Student: The target is an ESAT-6-like protein from Parenemella sanctibonifatiensis: MGQASVERAEMQKAAGEIQTTAENIHKIQNDLNGQINALIGSGWVGNAATKFYQKYNEFDQQFVVVKKELDGIYEKMTQSQLNYTNIEDENDQQANSLDAALNG

The starting binder is: MDEVEKLIKLFEILRKIVFEARALLREVLKNNGGKLSDEVIELIKAIDRKFDELEEELERLKKLIKYLKRLEEEEEE

Structure prediction before any mutation:
């Protein structure tokens, strides 16, 4: 119920919503891939088609980079949650390695 | 380095790419619609609708990332 516990919960919630939003974007990307393949198969060709396909390929490549960064943030938030909880328990009940060395 | 700031910059590049792709599709419909089959036109419209959905999710993601940055700043205090 403390302030730190509330902020931790909000951070975990935000990280989860980021992950869900990234998954929704991935689903949209999959739908676009199928629709763009159908568009190519329809025989739409020419300079405009080439430019559009090149732009969509740029999107795919850039989203891979963005997704990797989002995954990194999610992993850090998940690790921070576990580490914060573990440190809090250890401080209350058990000496940290450093604390034990200094007290011993 | 603010990983959040790096991500926001990458995110803006992504949104610019989407904007440019949509502009190409809309220009084609405006300038060449009469030369395209109904099947191609409907595919282009469906793709543009999917880009609209994508823009909404990107905006939500941007807001979530900024919110996360505020929470991290409060925790570090």
């Amino acid at each position: 119920m403390g302030q730190a516990s509330v902020e931790r919960a909000e951070m975990q919630k935000a990280a989860g919503e980021i992950q869900t939003t990234a998954e929704n974007i991935h689903k949209i990307q999959n739908d676009l891939n199928g629709q763009i393949n159908a568009l190519i198969g329809s025989g739409w060709v020419g300079n405009a088609a080439t430019k559009f396909y090149q732009k969509y390929n740029e999107f795919d490549q850039q989203f891979v980079v963005v997704k990797k960064e989002l995954d990194g943030i999610y992993e850090k938030m998940t690790q921070s949650q576990l580490n914060y909880t573990n440190i809090e328990d250890e401080n209350d009940q058990q000496a940290n390695s450093l604390d034990a060395a200094l007290n011993g | 380095m603010d990983e959040v700031e790096k991500l926001i910059k990458l995110f803006e590049i992504l949104r610019k790419i989407v904007f440019e792709a949509r502009a190409l599709l809309r220009e084609v419909l405006k300038n060449n619609g009469g030369k395209l089959s109904d099947e191609v036109i409907e595919l282009i419209k469906a793709i543009d609708r999917k880009f609209d959905e994508l823009e909404e999710e990107l905006e939500r993601l941007k807001k979530l990332i900024k919110y996360l940055k505020r929470l991290e700043e409060e925790e570090e205090e």

Tutor: All the structures and binding effects here are computed predictions, not measurements.

Student: What does V28I do in the first trial?

Tutor: Predicted affinity is essentially unchanged, so the starting binder remains the working design. On the binder's first helix, I28 keeps valine's contact with target W44 and reaches A48, but binder L25 loses W44, perhaps offsetting the gain.

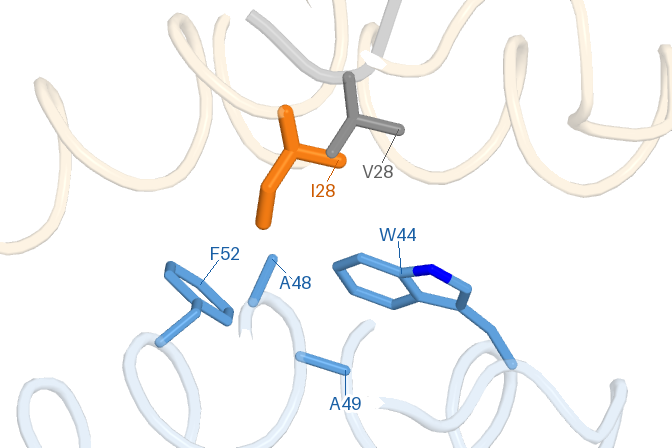
V28I beside target W44, A48 and F52, with the old side chain gray, the new one orange and target residues blue. Here and below, any dashes link polar atoms that lie close in one sampled model; the text counts only contacts that most of the models share.

Student: What about L24N, a turn earlier?

Tutor: It ranks about the same and is not kept. Leucine lies against target K51, whereas asparagine meets F52. A hydrophobic side chain seems optional here.

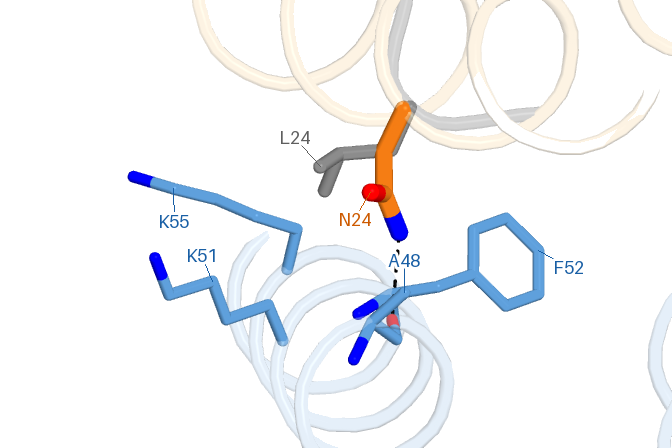
L24N with target K51, F52 and K55.

Student: And A46L+E53D, on the second helix?

Tutor: The prediction hardly moves, and neither is adopted. Before and after, position 46 only grazes target Q35 and position 53 target I28, so both are probably too peripheral to matter much.

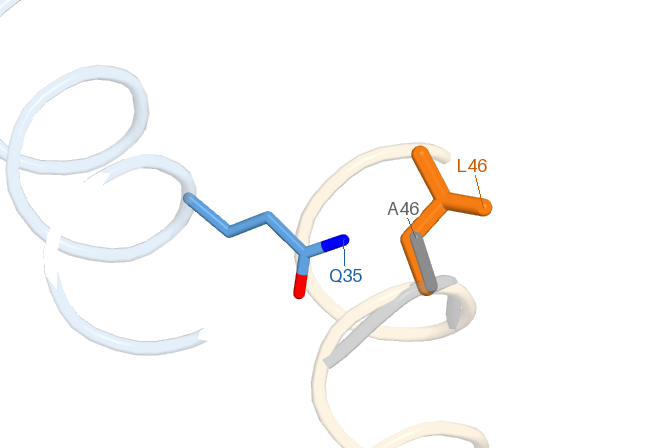
A46L near target Q35.

Student: How does L24F+L36V fare?

Tutor: It comes out level in the prediction and is set aside. F24 extends leucine's contact with target K51 to F52 and K55, while loop position 36 stays at the fringe of target W44. The broader contact brings the pair no evident benefit.

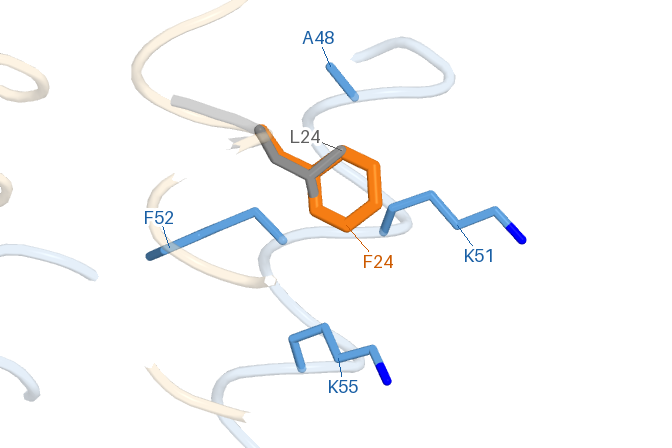
L24F with target K51, F52 and K55.

Student: What happens with E20L+E39V?

Tutor: Predicted binding holds steady, and the working design stays. L20 still touches target K55 but cannot form glutamate's salt bridge, while V39 loses a faint contact with target S42. That salt bridge appears dispensable, at least in this pair.

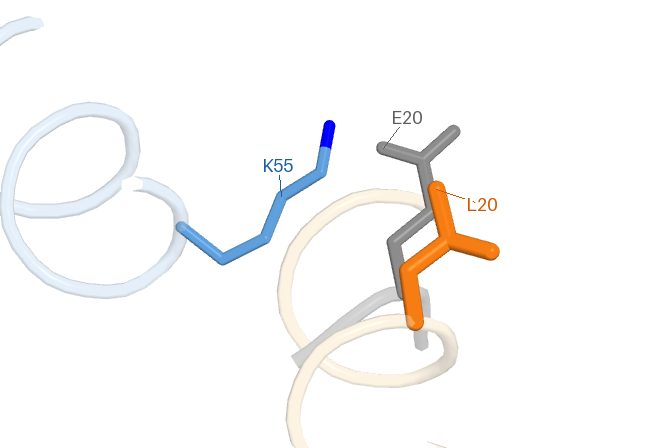
E20L beside target K55.

Student: What does L14Y do?

Tutor: It ranks about even and is not retained. On the first helix, tyrosine keeps leucine's contacts with target F59, Q62 and F63, adds V66 and hydrogen-bonds to Q29. However, binder A21, F51 and E57 lose contact with target F52, Y56 and T21 respectively, so fitting the ring may cost what it gains.

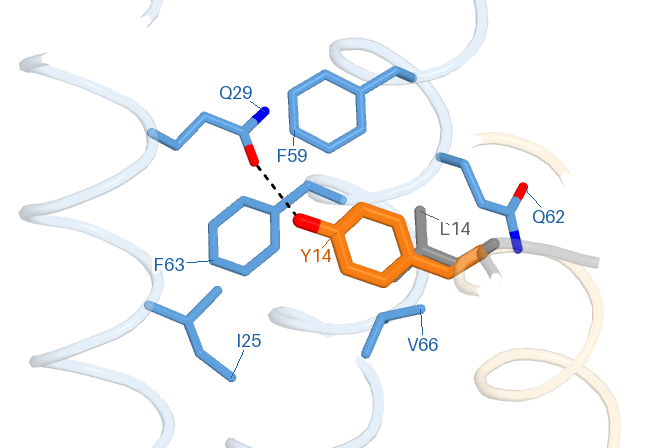
L14Y among target Q29, F59, Q62, F63 and V66.

Student: And L7A?

Tutor: It comes out ahead in the prediction and becomes the working design. Leucine, early in the first helix, rests against target E69, L70 and I73, which alanine only brushes. Meanwhile binder L10 gains target E69, and binder I17 and A21 gain K55. Less bulk may let the helix settle better, though V28I makes those same gains without benefit, so they are not the whole explanation.

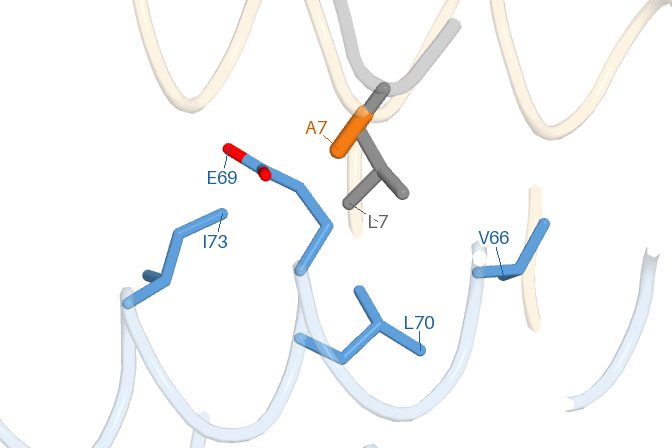
L7A facing target E69, L70 and I73.

Student: With A7 in place, what does L43R do?

Tutor: It is expected to make little difference and is left out. On the second helix, arginine keeps leucine's contact with target L39 but loses A38. Its long hydrocarbon stem may stand in for leucine.

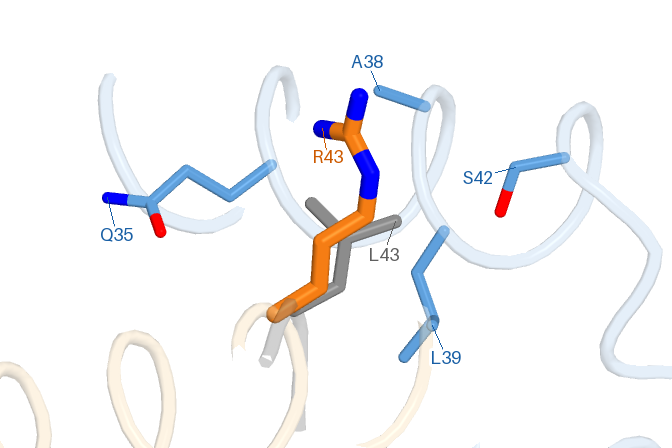
L43R near target A38, L39 and S42.

Student: How about I17G?

Tutor: Predicted affinity decreases sharply, so I17 stays. Isoleucine, midway along the first helix, nestles against target K55, E58, F59 and Q62, while glycine scarcely reaches K55. The backbone hydrogen bond between binder L10 and target Q62 also disappears. Glycine probably leaves a hollow and makes the helix less stable.

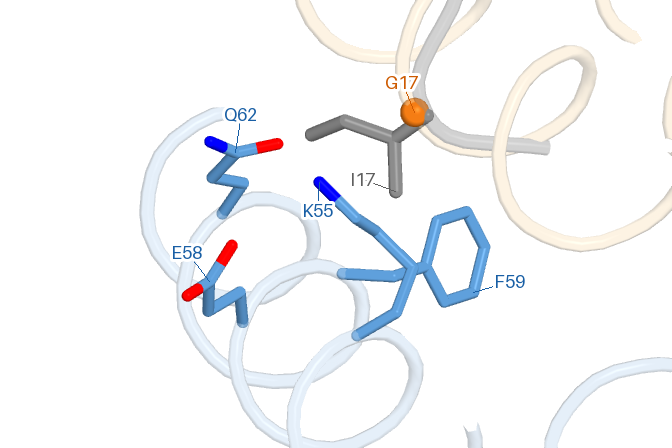
I17G with target K55, E58, F59 and Q62.

Student: What comes of L14Q+E39R?

Tutor: The pair is predicted to diminish binding and is dropped. Q14 hydrogen-bonds to the backbone of target F59 but loses V66, which L14 touches in the working design. Binder L10 and I13 also lose their links to target Q62. R39 remains peripheral, so I suspect the polar amide beside aromatic target F59 and F63, though its effect is not isolated.

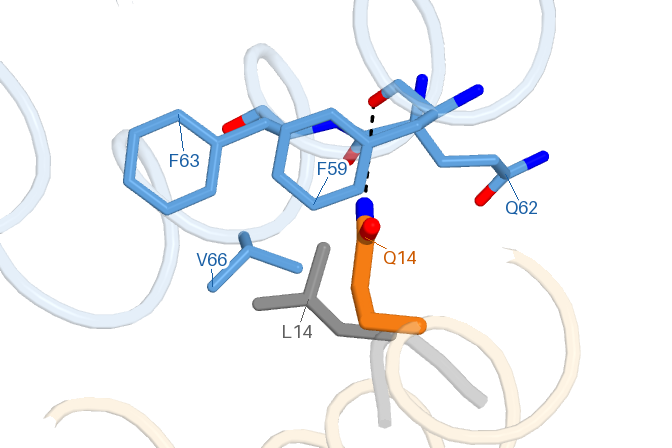
L14Q among target F59, Q62, F63 and V66.

Student: And A21Q+E72R?

Tutor: That ranks worse and is not carried forward. On the first helix, Q21 keeps alanine's contacts with target F52 and K55, adds Y56 and hydrogen-bonds to the F52 backbone, but binder I17 loses K55. Position 72 is marginal with either side chain, lying near target M11. Glutamine may crowd a snug site, although the charge reversal could contribute.

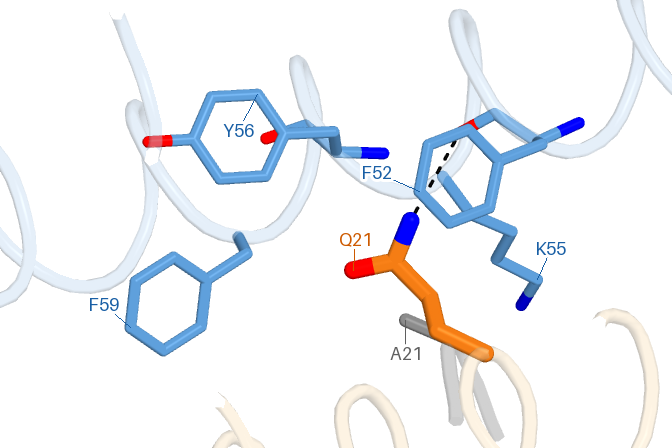
A21Q with target F52, K55, Y56 and F59.

Student: What does E74T do near the binder's C-terminus?

Tutor: Predicted affinity stays about where it is, so E74 remains. Threonine replaces a like-charge approach to target E7 with simple contact. The repulsion is probably weak at this end of the helix.

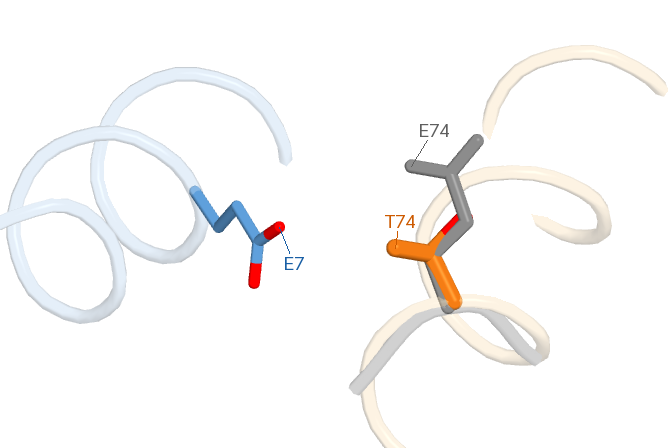
E74T beside target E7.

Student: How does I13F+K50R do?

Tutor: It comes out behind in the prediction, and both are discarded. F13 touches target Q62 just as isoleucine does. On the second helix, R50 preserves lysine's salt bridge to target D31 and contact with L32, but loses I28. Binder L10 also loses target E69. Either mutation could be responsible.

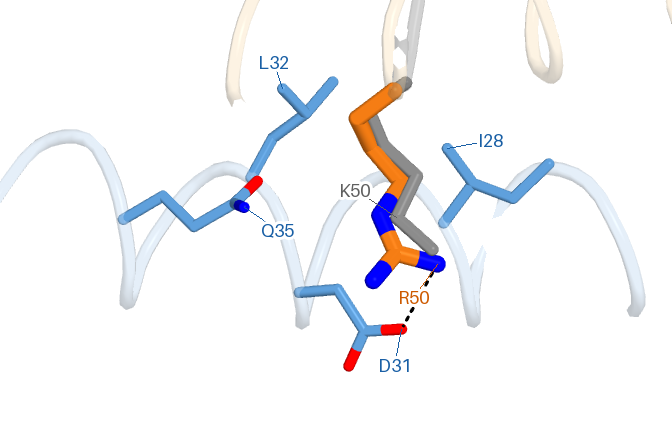
K50R with target I28, D31 and L32.

Student: What about V18F+I65L?

Tutor: The pair is predicted to boost binding, and both join A7 in the working design. On the first helix, F18 meets target F59 as valine does, now ring against ring. On the second, L65 only skims target I18 and L70, whereas isoleucine sits firmly against L70. Binder V4 gains target I73 and binder F51 regains Y56, although other contacts vanish. The helices may seat better, but neither mutation can be credited alone.

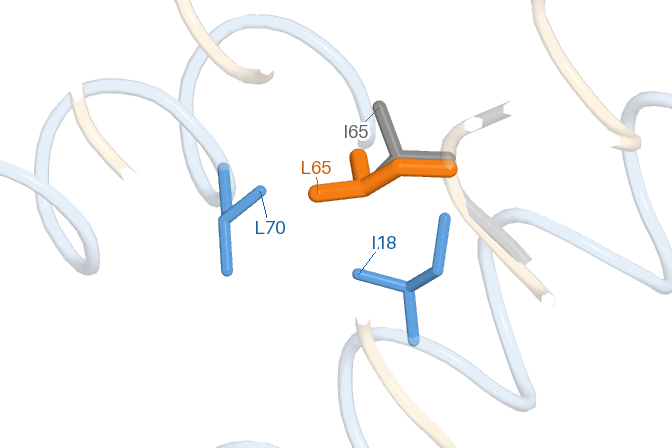
I65L near target I18 and L70.

Student: From there, what does K50T+L58I do?

Tutor: It is expected to hurt badly, so the working design stands. T50 keeps target L32 and hydrogen-bonds to Q35, but gives up I28 and the D31 salt bridge. Position 58 remains only loosely associated with target I25, and binder I47 loses target I36. Losing lysine's reach and charge is a plausible cause, though branching close to the backbone in both new residues may also strain the helix.

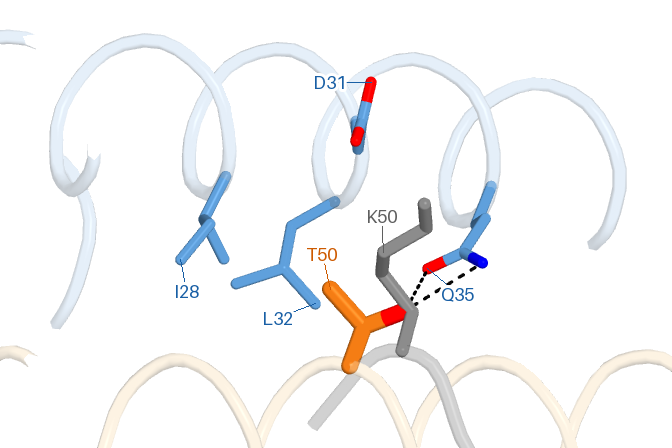
K50T with target I28, D31, L32 and Q35.

Student: And L24I?

Tutor: It ties in the prediction, and leucine stays. Isoleucine retains target K51 and K55 and adds F52. As with asparagine and phenylalanine, the position seems tolerant.

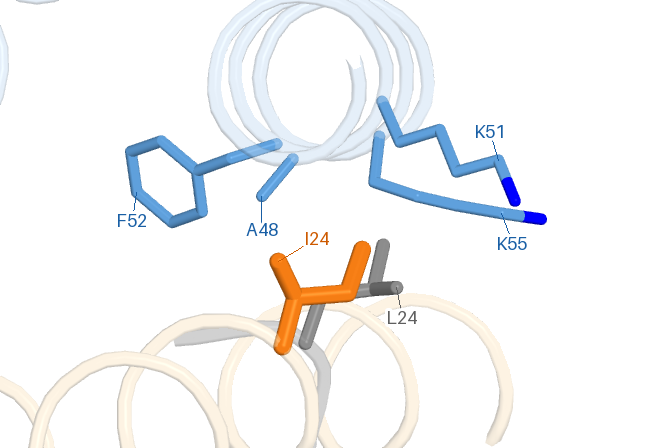
L24I with target K51, F52 and K55.

Student: What happens with L14R+L25I?

Tutor: Predicted affinity decreases, and the pair is rejected. I25 keeps leucine's contacts with target W44 and F52. R14 retains target F59, Q62, F63 and V66 and adds hydrogen bonding to Q62, but binder L10 loses both target V65 and its backbone hydrogen bond to Q62. A charge probably suits this largely hydrophobic site poorly, although I25 may share the blame.

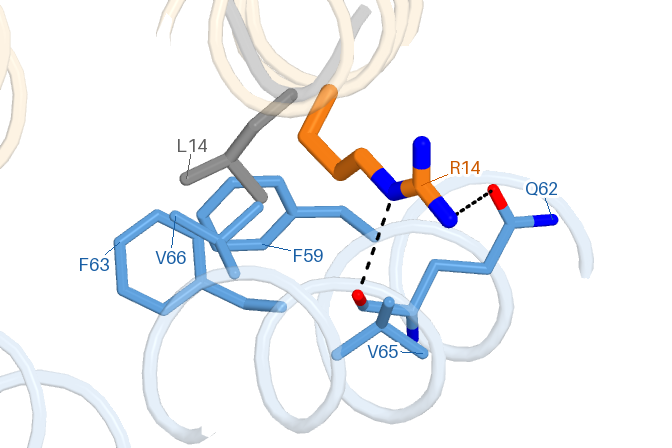
L14R among target F59, Q62, F63 and V66.

Student: Which design ranks best overall?

Tutor: The one carrying L7A+V18F+I65L, which ranks far better than the start and has a confidently predicted interface: MDEVEKAIKLFEILRKIFFEARALLREVLKNNGGKLSDEVIELIKAIDRKFDELEEELERLKKLLKYLKRLEEEEEE

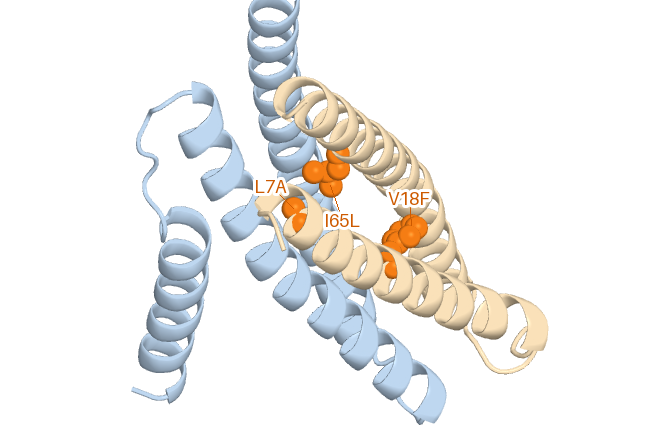
The whole final complex, with the target pale blue, the binder pale orange and side chains that differ from the start as orange spheres.

Student: So what does this target want from a binder?

Tutor: The predictions favor two helices presenting long, mostly hydrophobic faces. On the first, binder L14, I17 and F18 gather around target F59, while L25 and V28 cover target W44. On the second, binder I47, F51, L54, L61 and L68 follow a strip including target L39, L32, I25, I18 and M11, though these binder positions are untested.

Position 17 has the clearest need for a substantial side chain such as isoleucine, and position 7 does better with alanine than leucine. Paired mutations suggest, less firmly, F18 together with L65, a small residue at 21, and lysine at 50, reaching target I28 and D31. Position 14 accepts leucine or tyrosine, while 24, 28, 43 and 74 tolerate the replacements tried.

The predictions argue against glycine at 17 and, tentatively, glutamine or arginine at 14. Each of those variants loses the hydrogen bond between the binder's L10 backbone and target Q62, so it looks worth preserving. New hydrogen bonds at 14, 21 and 50 bring no net predicted gain in these trials, suggesting that the fit of the whole helix counts for more than an added contact.